Engineer: The target is an ESX-1 secretion-associated protein from Saccharomonospora, possibly a single domain of it: MTGFFTSNDDLGDIASSVDDIESDVRSVRETWNSGTGDGAAAFATVECGAAFSDVRSGVAALLHDRAVKYAGVAESIREGRSAYERVEDAVSEAIDRVVPDQITDLFGGN

The starting binder is a nanobody: QVQLVESGGGLVQVGGSLRLSCVVSGSFLRSAYMGWYRQAPGKRREMVADITSYGRTDYAGSVKGRFTISRDNAKKTSYLQMNNVKPEDTGVYYCRLDGWEDYWGQGTQVTVSS

How does it sit?

Analyst: The model cannot place it on the target with confidence. Nothing here comes from an assay: structures and effects on binding are all predictions. Numbering runs sequentially along each chain, not by an antibody scheme. Each mutant is compared with the baseline, the best design so far.

Engineer: Take W100Y in the binder's CDR3. Without a reliable pose, W100 has no contacts to assign. What does tyrosine do?

Analyst: The mutant is more likely to bind, by the model, and becomes the baseline. Y100 rests against target A61, H64 and D65, hydrogen-bonds to D65, and makes a backbone hydrogen bond to target R29. A smaller ring with a polar tip probably suits this partly charged patch.

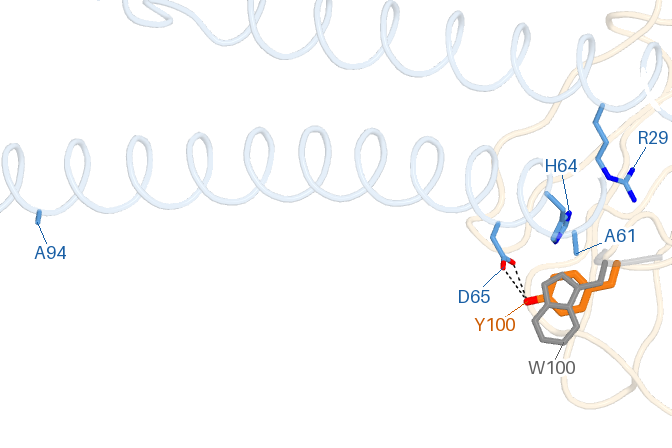
W100Y beside target R29, A61, H64 and D65, with the old side chain gray, the new one orange and target residues blue. The close-ups each come from a single predicted structure, whose polar contacts are dashed; the text counts only contacts that most of the models share.

Engineer: What about A32F with R96S? In CDR1, A32 grazes target H64. In CDR3, R96 forms a salt bridge with target E30 and lies near the like-charged R26.

Analyst: The pair scores far below the baseline, with no dependable pose. Phenylalanine may crowd a small space, and serine gives up the salt bridge, but their effects cannot be separated.

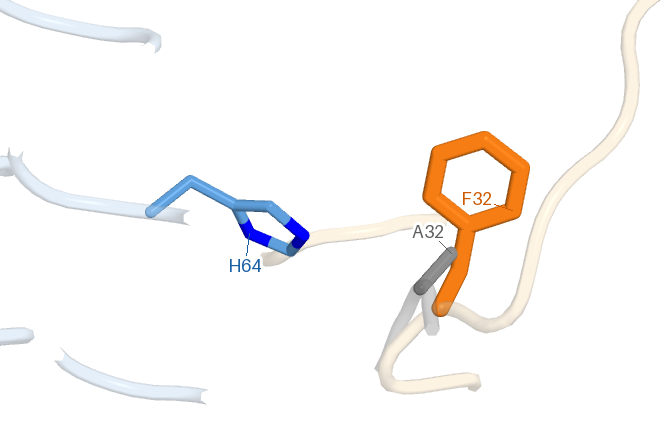
A32F near target H64, overlaid on the baseline pose.

Engineer: And Y33E with R56L? Y33 in CDR1 lies against target E22 and R26, hydrogen-bonding to E22. Binder R56 in CDR2 pairs with target D19 and E22, close to the positive R78.

Analyst: These are expected to reduce affinity sharply, and the pose becomes uncertain. Glutamate would put a negative charge beside E22, while leucine cannot pair with either acid.

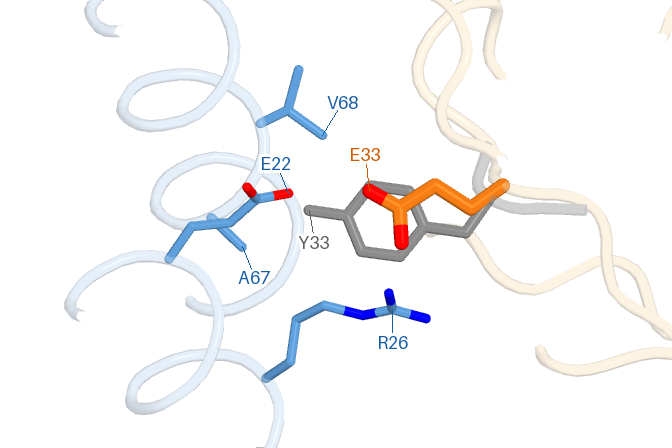
Y33E overlaid on the baseline pose, with target E22, R26, A67 and V68.

Engineer: Suppose R56P replaces that same arginine, while D50Y replaces the CDR2 aspartate that pairs with target R26.

Analyst: The mutant underperforms badly in silico, and the model cannot settle on a placement. Both substitutions remove charge partners, and proline may also strain the loop.

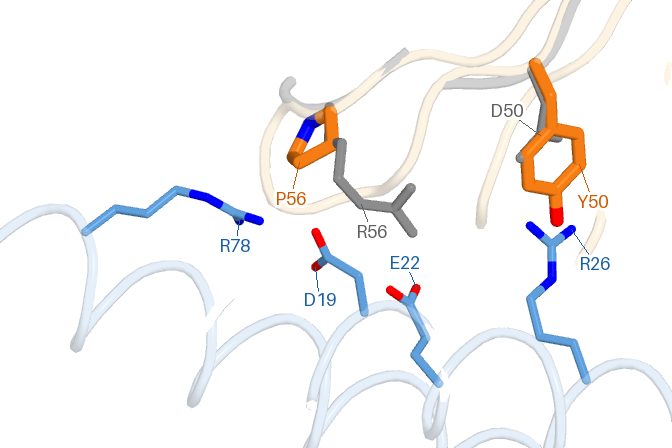
R56P and D50Y overlaid on the baseline pose, with target D19, E22, R26 and R78.

Engineer: How about Y54F with D98E? Y54 in CDR2 covers target A71, G72 and E75. D98 in CDR3 bridges to target R26 and R29, near the like-charged E30.

Analyst: The modelled interface improves greatly, and both substitutions enter the baseline. F54 covers the same residues, so the hydroxyl seems dispensable. E98 keeps both salt bridges, adds packing against R29 and no longer sits close to E30. Binder D102 also gains a salt bridge to R29. Glutamate's extra reach may arrange these charges better, though neither substitution can take the credit alone.

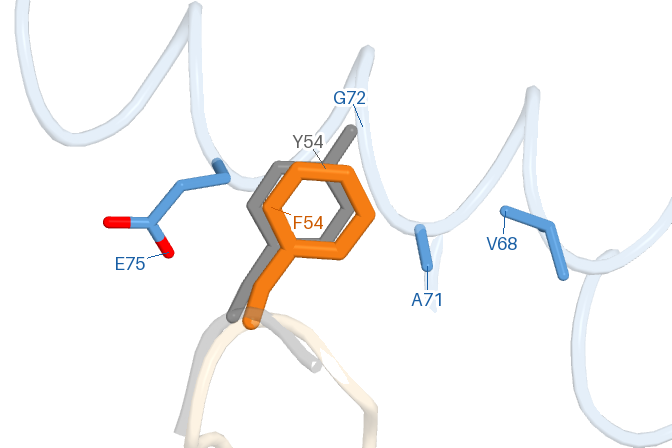
Y54F beside target V68, A71, G72 and E75.

Engineer: L29 in CDR1 leans on target H64. What happens with L29T?

Analyst: It is much less likely to bind, by the model. T29 makes no lasting target contact, and binder R56 now lies near the like-charged target R26. Threonine is probably too short to supply leucine's nonpolar contact with the histidine ring.

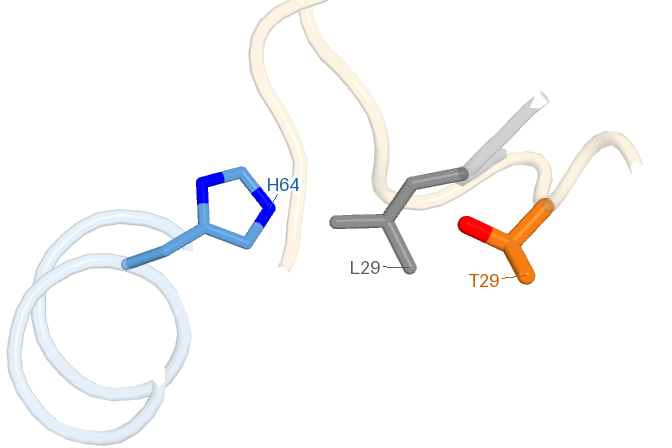
L29T near target H64.

Engineer: Consider L29P at that H64 contact, together with Y33F. Y33 now packs against target E22, R26, H64 and V68, and still hydrogen-bonds to E22.

Analyst: A large loss of affinity is predicted, with no reliable pose. Phenylalanine lacks the hydroxyl for that bond, and proline may reshape CDR1. Either could be responsible.

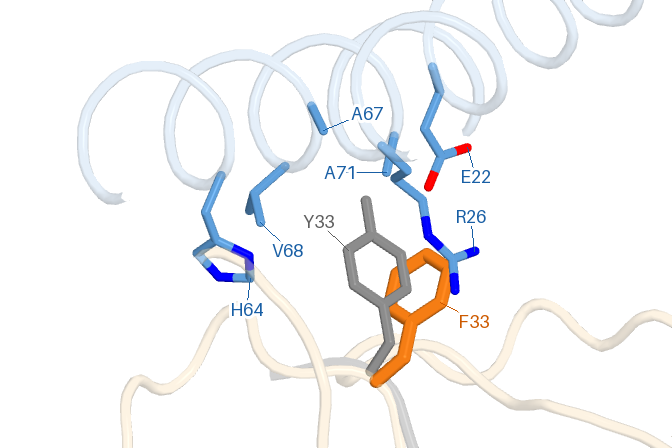
Y33F overlaid on the baseline pose, among target E22, R26, H64, A67, V68 and A71.

Engineer: What of R56P alone? In this baseline, binder R56 pairs with target D19 and lies against both D19 and the like-charged R78.

Analyst: It scores far below the baseline and cannot be placed confidently. This substitution is therefore damaging by itself, whether through the lost charge, the constrained backbone or both.

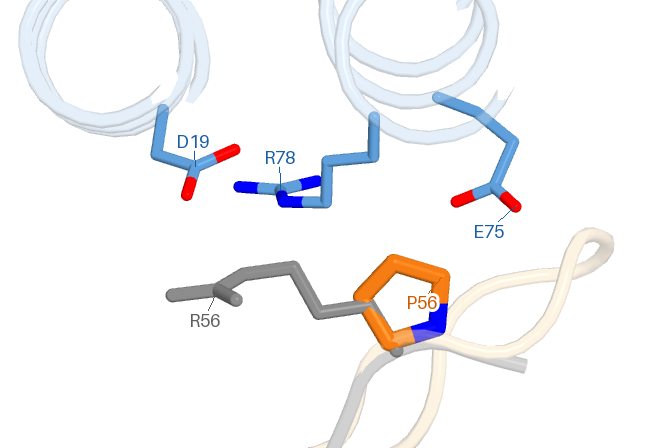
R56P overlaid on the baseline pose, with target D19, E75 and R78.

Engineer: S31 in CDR1 hydrogen-bonds to target H64 and touches V68. How does S31Q compare?

Analyst: It underperforms in silico, by a clear but not drastic margin. Q31 still touches V68, but its hydrogen bond to H64 comes from the backbone. Serine's short hydroxyl group seems better placed for the histidine than a long amide.

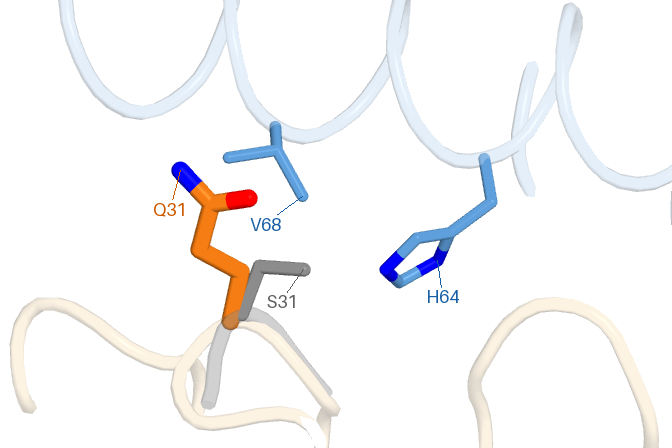
S31Q beside target H64 and V68.

Engineer: And F54S with R56L? F54 lies across target A71, G72 and E75, and binder R56 has its salt bridge to target D19.

Analyst: The modelled interface deteriorates severely, leaving no trustworthy pose. Losing an aromatic surface and a charge pair together plausibly weakens CDR2's hold.

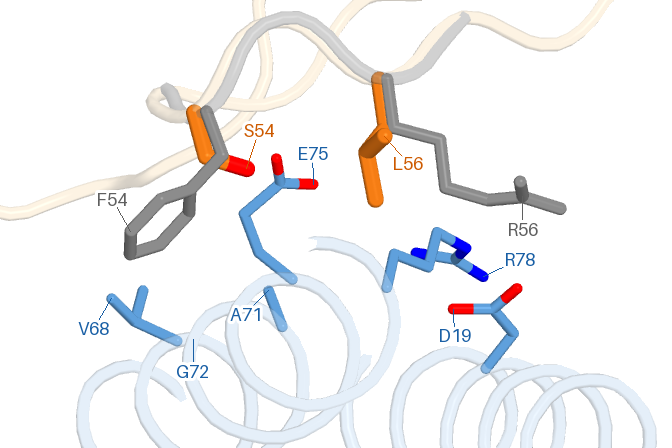
R56L and F54S overlaid on the baseline pose, with target D19, V68, A71, G72, E75 and R78.

Engineer: Take S31Y with D102E. S31 contacts target H64 and V68, while D102 in CDR3 pairs with target R29.

Analyst: The mutant is far less likely to bind, by the model. Y31 keeps the V68 contact but loses the hydrogen bond, and E102 has no steady partner. Preserving a charge does not guarantee a salt bridge, presumably because length matters too.

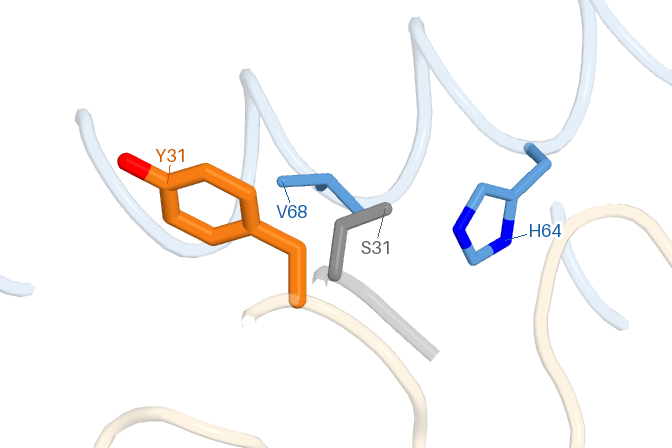
S31Y beside target H64 and V68.

Engineer: What about R56H with E98Y? Binder R56 pairs with target D19, and E98 with target R26 and R29.

Analyst: Predicted affinity drops steeply, and the placement becomes doubtful. Histidine is shorter than arginine and mostly neutral, and tyrosine is uncharged, so salt bridges from two loops are probably lost.

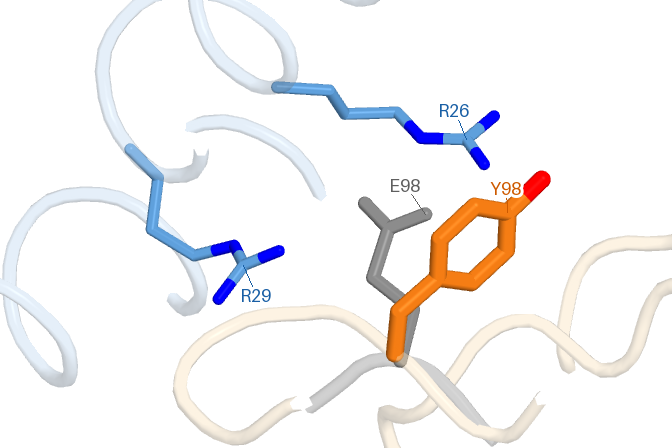
E98Y overlaid on the baseline pose, with target R26 and R29.

Engineer: How do A32Q and D50V fare? A32 only brushes target H64, and D50 pairs with target R26.

Analyst: They score well below the baseline, a large drop. Q32 still just brushes H64, and V50 touches R26 without balancing its charge. Binder S31 and Y100 lose contacts with H64, and binder R96 now sits near R26. The missing acid may leave that positive cluster less well compensated, though Q32 could contribute.

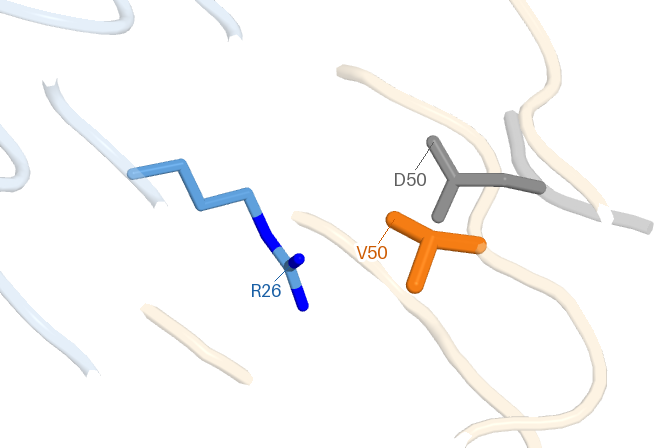
D50V beside target R26.

Engineer: Suppose L29I and D50Y change the contacts with target H64 and R26, respectively.

Analyst: The modelled interface deteriorates greatly. I29 loses steady contact, and binder S31 loses its hydrogen bond to H64. Y50 packs against R26, and binder Y37 gains a hydrogen bond to it, but these apparently cannot make up for the lost salt bridge and H64 contacts.

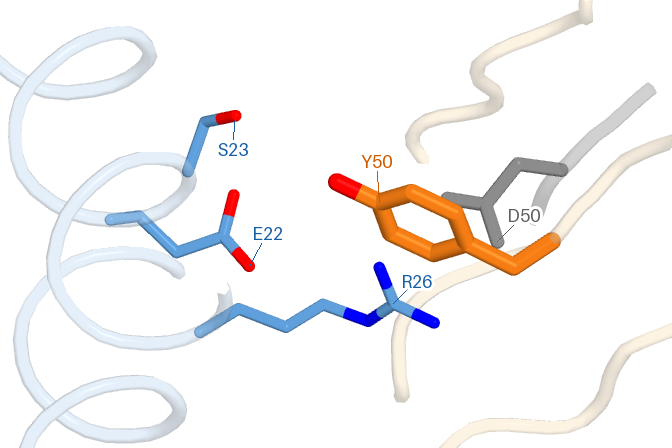
D50Y beside target E22, S23 and R26.

Engineer: What about T52A with D58K, both in CDR2? T52 hardly reaches target E22, and D58 has no consistent contact.

Analyst: This mutant outperforms the baseline in silico and replaces it. A52 makes no steady contact, while K58 forms a salt bridge with target E22 and hydrogen-bonds to S23. There are apparent costs: K58 and binder R56 lie near target R26, and Y100 lets go of target D65. Turning an acid into a base beside an acidic patch is the likely benefit, although T52A's share is unknown.

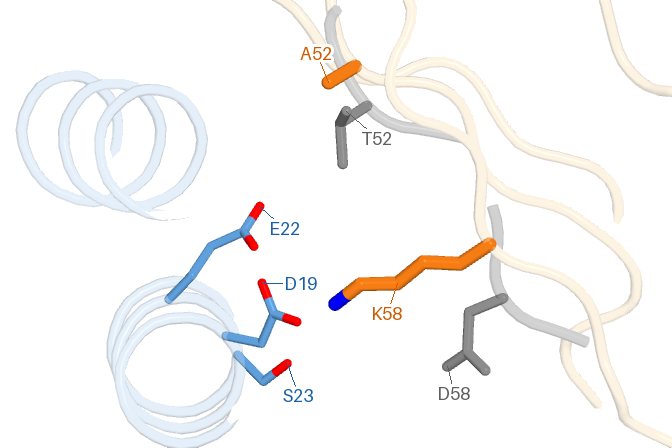
D58K and T52A near target D19, E22 and S23.

Engineer: On that baseline, take L29V with D50Y. L29 still touches target H64, and D50 still pairs with target R26.

Analyst: The mutant is expected to reduce affinity greatly. V29 loses steady contact, Y50 merely packs against R26, and binder K58 loses its bridge to target E22. Threonine, isoleucine and valine all branch next to the backbone and all miss H64, suggesting that leucine's shape matters.

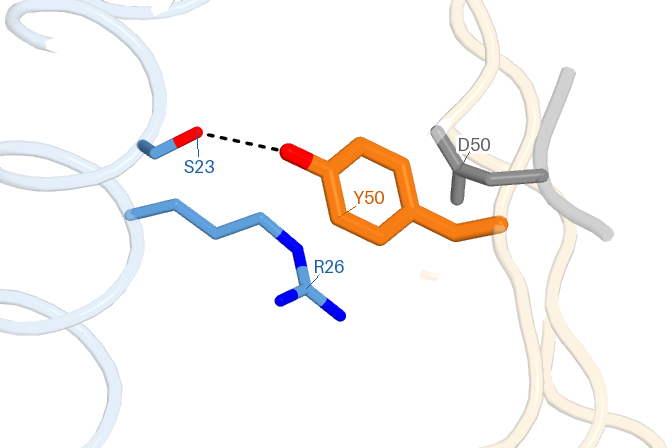
D50Y beside target S23 and R26.

Engineer: And E98Y with E101Q in CDR3? E98 now pairs with target R26, and E101 with the target's own R56.

Analyst: They underperform heavily in silico, with no convincing pose. Both remove an acid facing an arginine, which probably explains the loss, though neither is isolated.

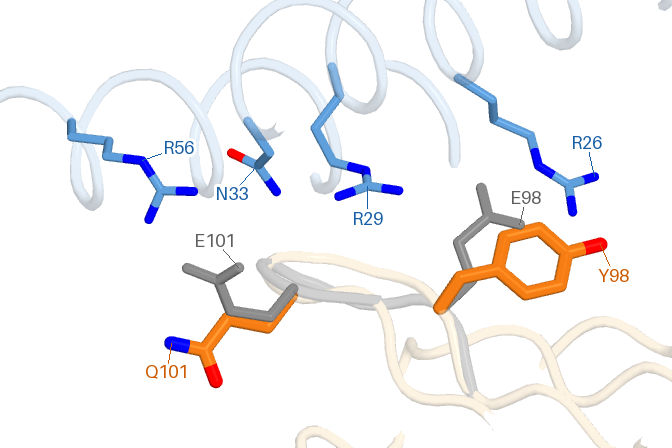
E98Y and E101Q overlaid on the baseline pose, with target R26, R29, N33 and R56.

Engineer: Which design comes out best?

Analyst: The one carrying T52A, Y54F, D58K, D98E and W100Y. It scores far above the start and has a confidently predicted interface on the target's helices.

Its sequence is: QVQLVESGGGLVQVGGSLRLSCVVSGSFLRSAYMGWYRQAPGKRREMVADIASFGRTKYAGSVKGRFTISRDNAKKTSYLQMNNVKPEDTGVYYCRLEGYEDYWGQGTQVTVSS

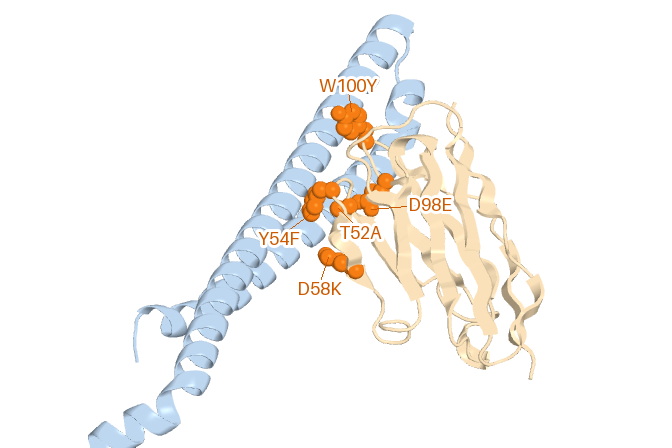
The final complex, with the target pale blue, the binder pale orange and side chains that differ from the start as orange spheres.

Engineer: What does this target want from a binder?

Analyst: The predictions favor matched charges around a patch of close packing. Acids on the binder meet target arginines: D50 and E98 pair with R26, D102 with R29, and E101 with target R56. Bases meet target acids: binder R56 and K58 pair with E22, and R96 with E30.

Around target H64, the model prefers leucine at binder position 29, a small hydrogen-bonding serine at 31, and tyrosines at 33 and 100. Y33 also hydrogen-bonds to target E22 and the backbone of A67, and Y100's backbone bonds to target R29 and N33. F54 lays a flat ring over target A71, G72 and E75.

The predictions argue against trading those charges for neutral side chains, putting proline at binder position 56, enlarging S31, or replacing L29 with a residue branched next to the backbone. Among the losses, only L29T, R56P and S31Q are seen alone, so the advice drawn from paired substitutions is less certain.